# A nanobody against the Leptospira nucleoid-associated protein LBJ_3002

The binder covered a patch of β-strands, an adjoining glycine-rich loop and the edges of nearby helices on LBJ_3002, a nucleoid-associated protein from Leptospira borgpetersenii serovar Hardjo-bovis. All structures and outcomes here were computed, and none was confirmed by experiment.

Target sequence: MLDKIKNLSELLSNMGALREKMEDVKKRIASIRVVGDAGAGMVTVTATGEGQIINVFINKQLFDSDDNKMLEDLVMAATNDALKKAKEATAYEFQAASGGLDFSEISKMFGGNFG

Starting nanobody (VHH): EVQLVESGGGVVQPGGSLRLSCAASGFIIRYSIMYWYRQAAGIERELIASINSRGDIAYVDSVKGRFTISRDNSENTMYLQMNSLRAEDTGLYYCARLLSSEYYYGKGDGPPPPYWGQGTLVTVSS

The two are predicted to dock like this:
């Protein structure tokens, strides 16, 4: 009885610590910014670590041509570049954070039934 | 601690050549989007050339074929070779940097402001 109560208290404490760590990672990812580009910087796109596009910049001189398809292609390419960079940055942050995760703590949360 | 220092401006006759330099410190130009802008008197700055971290290069039509952007990563310096200069090329030339190849942590909805140099004056007159 007392040993189960102690184990539950430790489990709840470990879940609180894990939740706090995951919230910290989530906050860092939300603050990540990347810049993708196309046309050698004539179009740039800023994305967050969560994959939200928050800015698109197009150099004004691209509007001097009557080539809407070229402009659409450049925006698509810059957007895809930004999204790729966001995935890479997020993956790096999760890798760094998972190096701090302890599988034994996770195992303790579920009663030690894992290998 | 990021600094951009332009040099190489001067007075040249039409048809002449100049080579501008943009020496960078506090960052590595290879990992940035680097730009050349110019500003004639009474006019807003206009982009004229760019090079990104992948080495892709773009020019606006007014300088294409006459200007060449390059960089020397060992000297952390960007260049603009200007040939066949014309009177309309007169102006203050700036280099600028936008952080690009690494992620950063930010607030707000836009990219960071570009870092600018102080400019170097190019005068094309007879």
């Amino acid at each position: 009885m007392l040993d189960k109560i102690k184990n539950l208290s430790e489990l709840l404490s470990n879940m609180g610590a894990l939740r706090e760590k995951m919230e910290d990672v989530k906050k860092r990812i939300a603050s990540i910014r990347v810049v993708g580009d196309a046309g050698a910087g004539m179009v740039t796109v800023t994305a967050t670590g969560e994959g939200q596009i928050i800015n698109v910049f197009i150099n004004k001189q691209l509007f001097d041509s009557d080539d809407n398809k070229m402009l659409e292609d450049l925006v698509m390419a810059a957007t895809n570049d930004a999204l790729k960079k966001a995935k890479e940055a997020t993956a790096y942050e999760f890798q760094a954070a998972s190096g701090g995760l302890d599988f034994s703590e996770i195992s303790k949360m579920f009663g030690g039934n894992f290998g | 601690e990021v600094q951009l220092v332009e040099s190489g401006g001067g007075v040249v006759q039409p048809g002449g050549s100049l080579r501008l330099s943009c020496a960078a410190s506090g960052f590595i130009i290879r990992y940035s989007i680097m730009y050349w802008y110019r500003q004639a008197a009474g006019i807003e700055r206009e982009l004229i050339a760019s090079i990104n971290s992948r080495g892709d290069i773009a020019y606006v039509d007014s300088v294409k074929g006459r200007f060449t952007i390059s960089r020397d990563n060992s000297e952390n310096t960007m260049y603009l070779q200007m040939n066949s200069l014309r009177a309309e090329d007169t102006g203050l030339y700036y280099c600028a940097r936008l952080l690009s190849s690494e992620y950063y942590y930010g607030k707000g909805d836009g990219p960071p402001p570009p870092y600018w140099g102080q400019g170097t004056l190019v005068t094309v007159s007879s």

Numbering runs sequentially along each chain, without an antibody scheme. Initially, the binder's CDR1 and CDR2 loops met target Asp37, Ala40 and Gly41, while CDR3 ran along target Ser31 to Arg33 and reached the helix bearing target Lys85 and Glu93. Every mutant was made from the incumbent, the best binder up to that point.

## CDR3 beside the target helices

The computed result for Tyr103 to Leu with Gly106 to Leu was far weaker binding. Tyr103 had lain against target Ile32, Ala89 and Tyr92 and hydrogen-bonded to target Glu93, while Gly106 had paired its backbone with target Ser31. The mutant could not be placed reliably, leaving the cause unresolved.

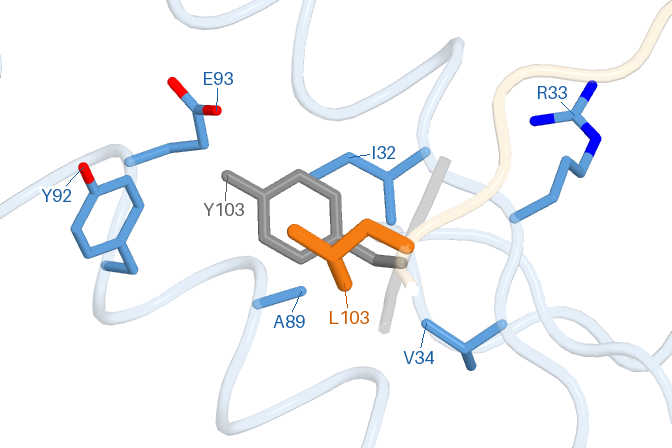
Tyr103 to Leu near target Ile32, Ala89, Tyr92 and Glu93, with the old side chain gray, the new one orange and target residues blue. Throughout, dashed lines are the polar contacts of just the one model drawn; the text goes by what most predictions agree on, which may be fewer bonds.

In the mutant carrying Ser101 to Gly and Tyr103 to Val, predicted binding was diminished. Valine still touched target Ile32 and Ala89 but fell short of Tyr92 and Glu93. Position 101 stayed marginal, and binder Ser100 lost its backbone hydrogen bond to target Lys85. Shorter reach or a looser loop could have been responsible.

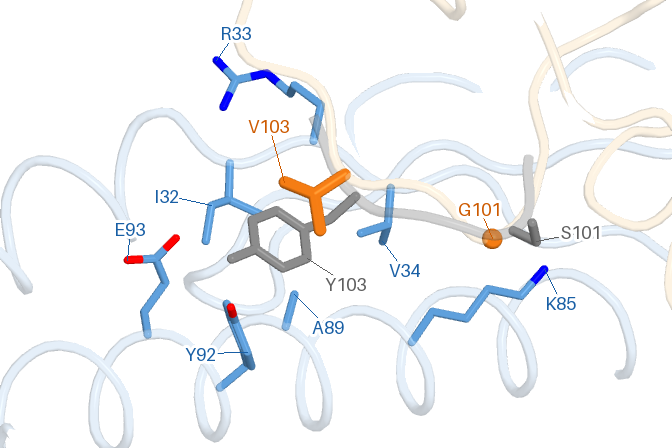
Tyr103 to Val and Ser101 to Gly near target Ile32, Lys85, Ala89 and Glu93.

## CDR2 at the glycine-rich loop

With Asn52 to Asp, Gly106 to Leu and Lys107 to Phe in place, the modelled binder appeared to fall far below the incumbent. No dependable complex emerged. Asn52 had hydrogen-bonded to target Asp37, so an aspartate may have introduced repulsion, though Gly106 beside target Ser31 changed too.

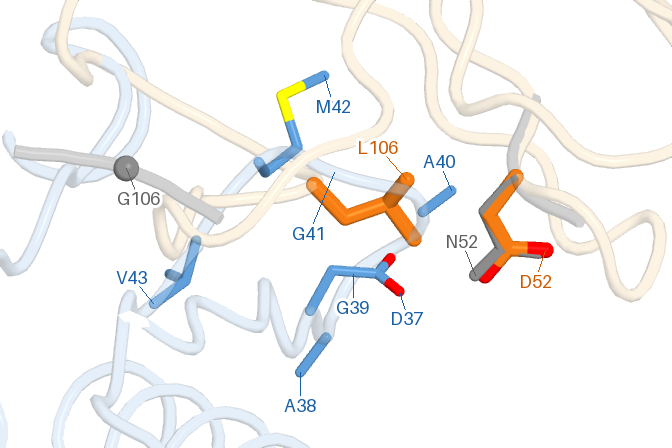
Asn52 to Asp and Gly106 to Leu, overlaid on the earlier pose, with target Asp37 through Val43.

Per the model, Asn52 to His with Gly110 to Gln probably impaired recognition severely. Asn52 had fitted against target Asp37 and Ala40, whereas Gly110 had only grazed target Ile54 and Asn55. Both replacements added bulk, but the mutant's placement was too uncertain to show crowding.

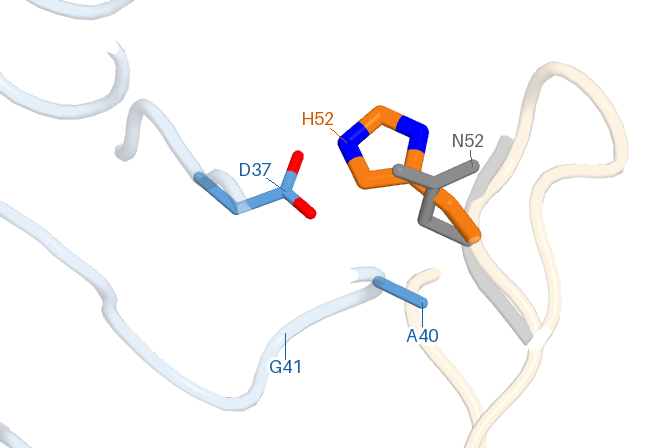
Asn52 to His, overlaid on the earlier pose, near target Asp37, Ala40 and Gly41.

## CDR3 along the strands

With Leu98 to Phe, Gly106 to Phe and Lys107 to Ile, predicted binding weakened sharply. Position 98 left target Thr44. Phe106 settled against target Arg28, Ser31 and Ile32, and Ile107 took over the backbone bond to Ser31. Binder Tyr104 replaced Tyr103 against target Ile32 and Ala89, suggesting that the loop had slipped out of register.

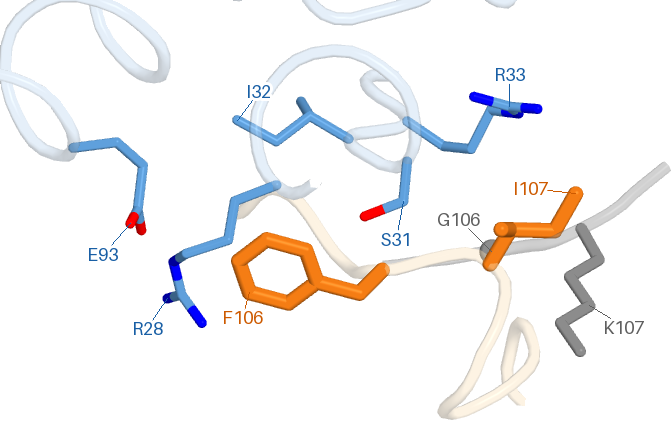
Gly106 to Phe and Lys107 to Ile near target Arg28, Ser31, Ile32 and Arg33.

Leu98 to Ile, Tyr103 to Val and Pro114 to Ile, when placed in the incumbent, shifted predicted binding favorably, and all were carried forward. Position 98 moved from target Thr44 to Val35. Val103 gave up the helix around target Ala89 and rested on target Ile32 and Val34, while position 114 made no lasting contact. Binder Tyr104 gained target Thr46, and Gly106 added a backbone hydrogen bond to target Arg33. Compact branched side chains may have seated the loop better on the strand, although Val103 had earlier appeared in a losing mutant.

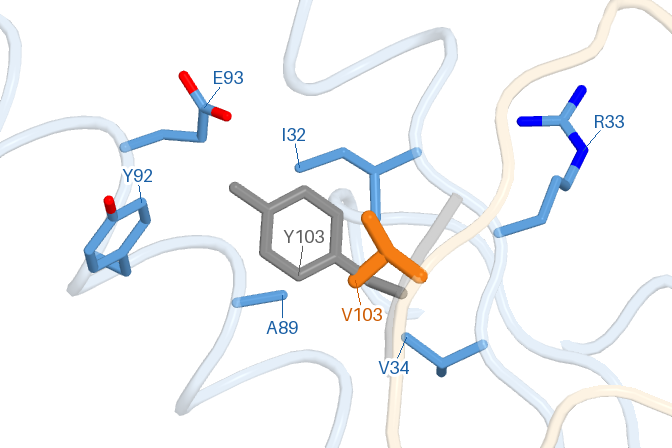
Tyr103 to Val near target Ile32, Val34, Ala89 and Glu93.

Computation for Ile57 to Thr, Tyr105 to Lys and Pro111 to Lys gave much weaker binding. Tyr105 had covered target Ser31 and Ile32 and hydrogen-bonded to target Glu93; lysine only brushed target Arg28 and Ser31. Positions 57 and 111 remained peripheral, but the binder shifted and lost contacts along the strands.

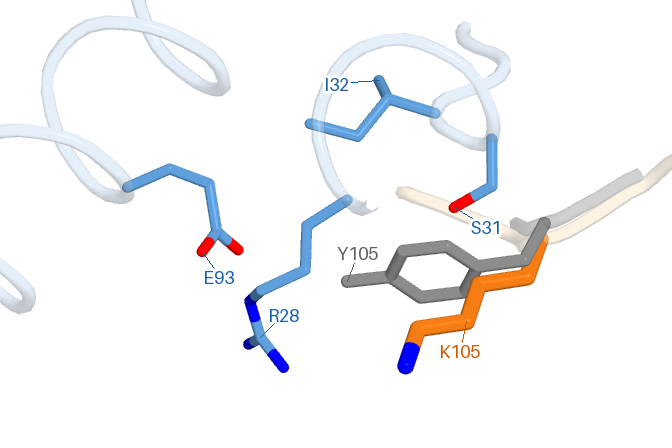
Tyr105 to Lys near target Arg28, Ser31, Ile32 and Glu93.

For the mutant combining Ile98 to Leu and Glu102 to Asp, modelled binding was reduced. Position 98 returned from target Val35 to Thr44, and Asp102 picked up a faint contact with target Arg33. This suggested a preference for isoleucine against the nonpolar Val35, without isolating it.

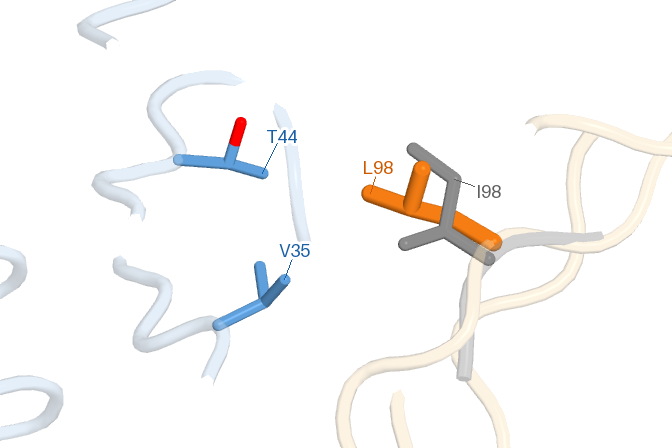
Ile98 to Leu near target Val35 and Thr44.

## The contact with target Asp37

With Asn52 to Asp, Gly106 to Leu and Lys107 to Phe installed in the newer background, the binder was predicted to underperform the incumbent badly. Asp52 lost the hydrogen bond to target Asp37 and put a like charge beside it. Leu106 lost the backbone bonds to target Ser31 and Arg33, and Phe107 found no stable partner. Repulsion and disrupted backbone pairing both plausibly contributed.

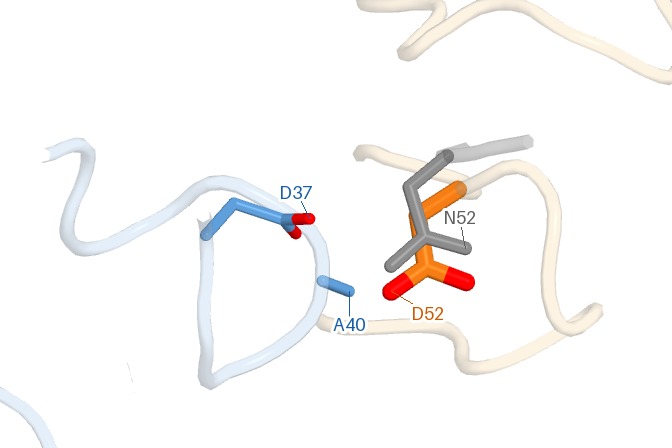
Asn52 to Asp near target Asp37 and Ala40.

## The CDR3 prolines and tyrosines

According to the model, Pro111 to Ser with Pro112 to His probably harmed recognition greatly. Position 111 lost its light touch on target Asn55, and position 112 moved from target Val35 to Phe57. Binder Ile98, Val103 and Tyr104 also lost packing, so the rigid prolines may have braced the whole loop.

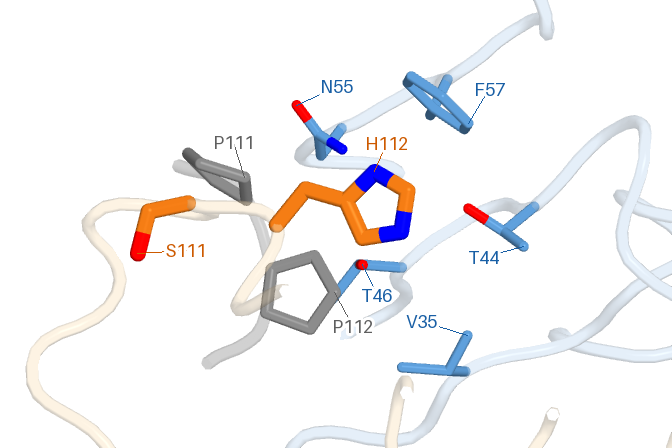
Pro112 to His and Pro111 to Ser near target Val35, Asn55 and Phe57.

With Ile57 to Thr and Tyr105 to Asn, computed binding fell steeply. Position 57 still skimmed target Ala40, but Asn105 kept none of the tyrosine's contacts with target Ser31, Ile32 and Glu93. As with lysine, the missing aromatic ring seemed the likelier cause, though both mutants shared Thr57.

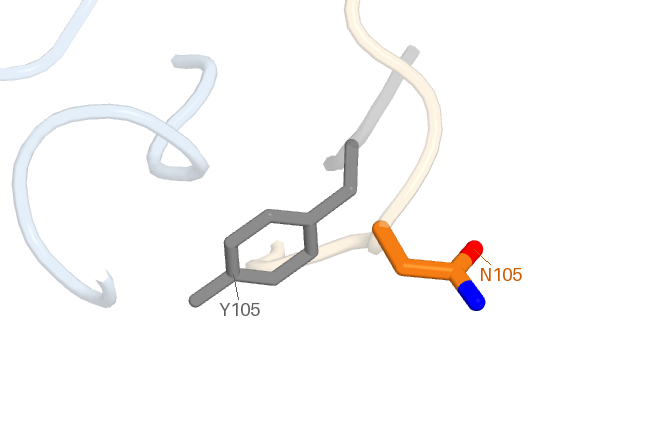
Tyr105 to Asn, with the old binder overlaid on the new pose.

Asn52 to Val, Tyr104 to Leu and Tyr105 to Ser, introduced into the incumbent, shifted predicted binding far for the worse. Tyr104 had lain on target Arg33 and Thr46, Tyr105 on target Ser31 and Ile32, and Asn52 against target Asp37. Without a trustworthy pose, their contributions could not be separated.

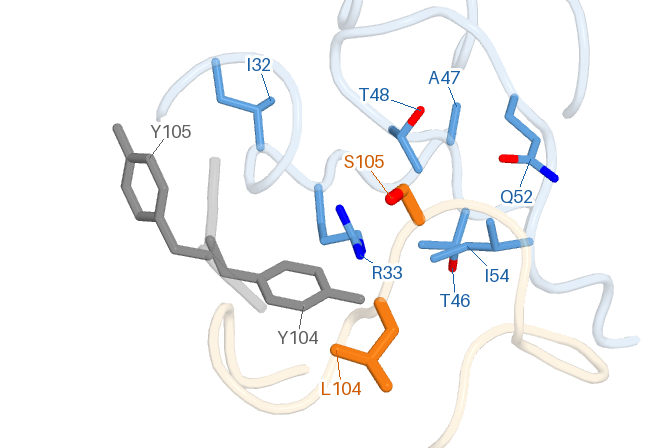
Tyr104 to Leu and Tyr105 to Ser, overlaid on the earlier pose, near target Ile32, Arg33 and Thr46.

The computed outcome of Val103 to Gln with Tyr105 to Thr was far weaker binding. Both original residues had touched target Ile32. Polar replacements may have suited that hydrophobic spot poorly, but the complex was too uncertain to tell.

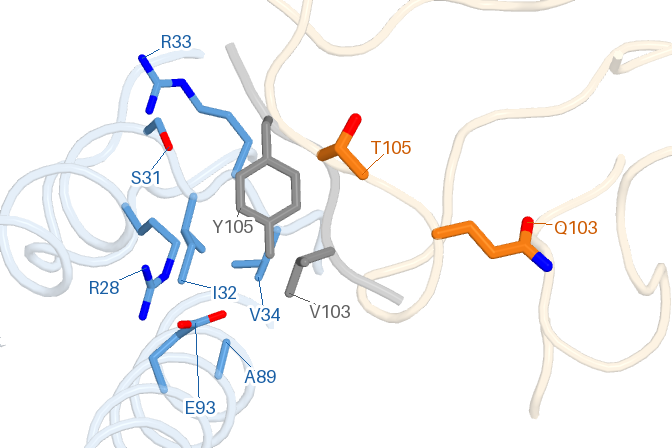
Val103 to Gln and Tyr105 to Thr, overlaid on the earlier pose, near target Ser31, Ile32 and Val34.

## From target Arg33 to the glycine-rich loop

In the mutant with Asn52 to Met and Gly110 to Met, predicted binding was greatly diminished. No reliable arrangement was found. Methionine lacks the amide that had bonded to target Asp37, and a side chain at 110 may have disturbed the loop near target Ile54 and Asn55.

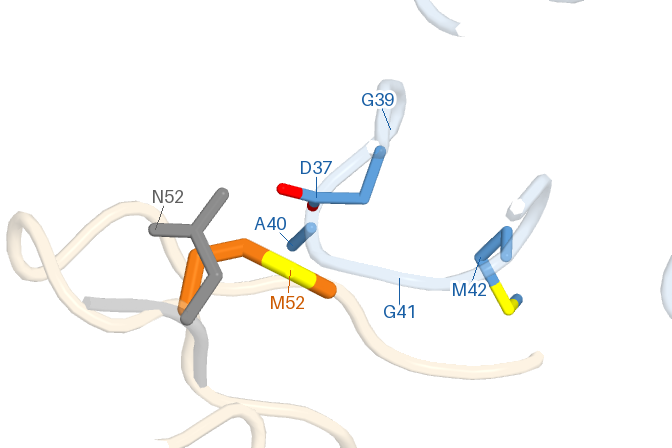
Asn52 to Met, overlaid on the earlier pose, near target Asp37, Ala40 and Met42.

With Leu99 to Ile and Lys107 to Asp in place, the modelled binder appeared to outbind the incumbent, and both mutations were kept. Before and after, position 99 only grazed target Val35 and position 107 target Arg33, so the contacts did not explain the gain. Exchanging a positive charge for a negative one near the arginine may have helped.

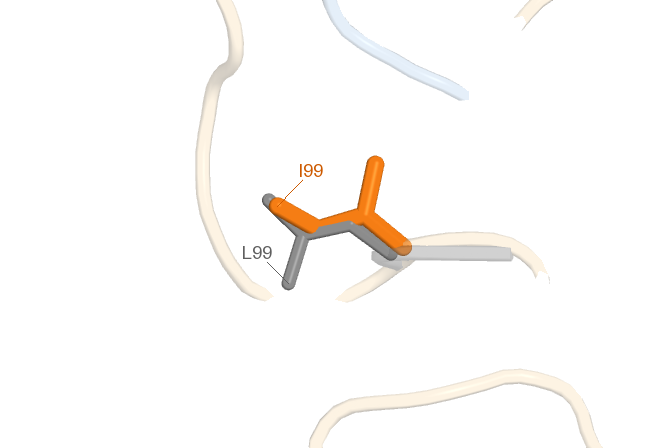
Leu99 to Ile in close-up.

Per the model, Tyr35 to Leu, Asn52 to Arg and Pro112 to Met probably impaired recognition heavily. Binder Tyr35 had hydrogen-bonded to the backbone of target Gly41, which a leucine side chain cannot do. The partners of target Asp37 and Val35 changed as well, and the mutant's position remained undetermined.

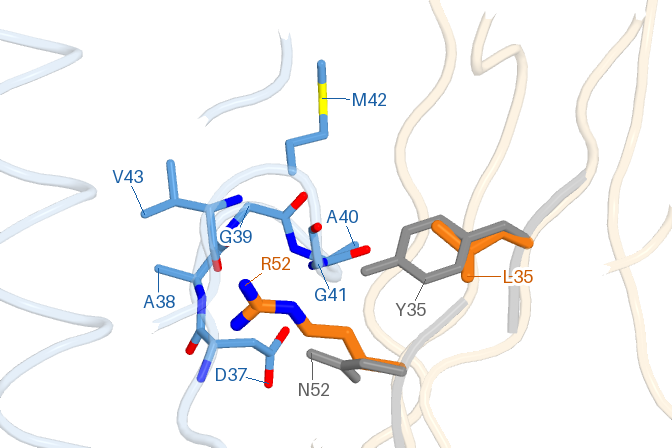
Asn52 to Arg and Tyr35 to Leu, overlaid on the earlier pose, near target Asp37, Ala40 and Gly41.

With Ile57 to Trp, Tyr104 to Thr and Pro112 to His, expected binding weakened greatly. Thr104 kept the backbone bond to target Arg33 but lost the ring's packing against that residue and target Thr46. His112 left target Val35, and Trp57 remained marginal. Backbone pairing apparently needed support from side-chain packing.

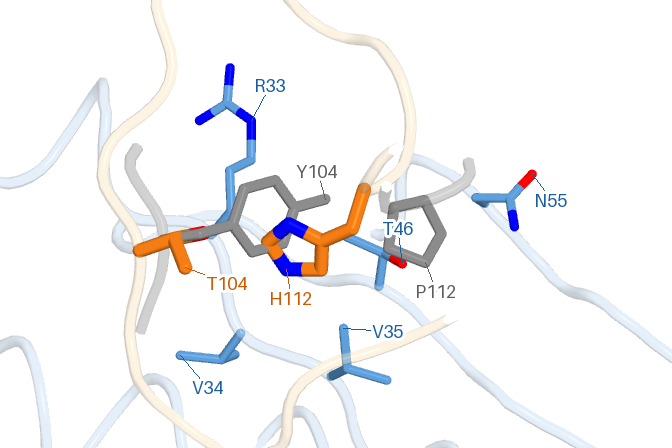
Tyr104 to Thr and Pro112 to His near target Arg33, Val35 and Thr46.

## The whole interface

The best design combined Leu98 to Ile, Leu99 to Ile, Tyr103 to Val, Lys107 to Asp and Pro114 to Ile. Its interface was modelled with confidence, and it was predicted to bind far better than the starting nanobody.

Final sequence: EVQLVESGGGVVQPGGSLRLSCAASGFIIRYSIMYWYRQAAGIERELIASINSRGDIAYVDSVKGRFTISRDNSENTMYLQMNSLRAEDTGLYYCARIISSEVYYGDGDGPPPIYWGQGTLVTVSS

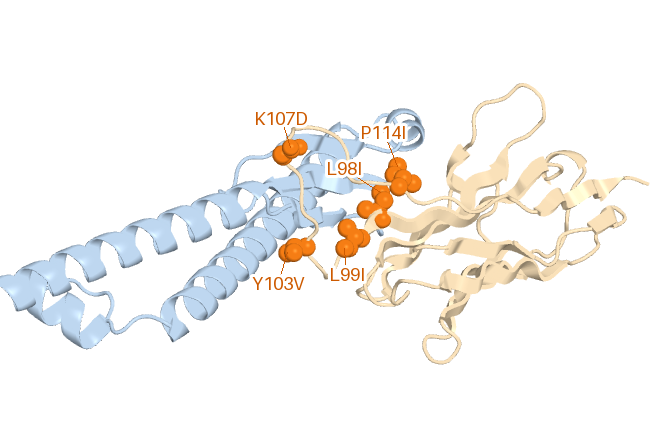
The final complex, with the target pale blue, the binder pale orange and the mutated side chains as orange spheres.

Because mutations always came in groups, preferences at single positions remained inferences. The predictions favored a CDR3 that paired its backbone with target Ser31 and Arg33, with aromatic rings at binder positions 104 and 105 and glycine at 106. They favored compact hydrophobic residues along target Ile32, Val34 and Val35, supplied jointly by binder Ile98 and Val103 and supported by prolines at 111 and 112. Aspartate at 107 was a plausible asset near target Arg33.

Around target Asp37 to Gly41, the favored binder kept a small neutral hydrogen-bond donor at 52, hydroxyl-bearing Tyr35 and Ser50 against the target backbone, and Arg54 in salt bridges with target Asp37 and Asp81, though positions 50 and 54 were never varied. The predictions argued against charge or extra bulk at 52, large side chains at 106, and removing the rings at 104, 105 or 112.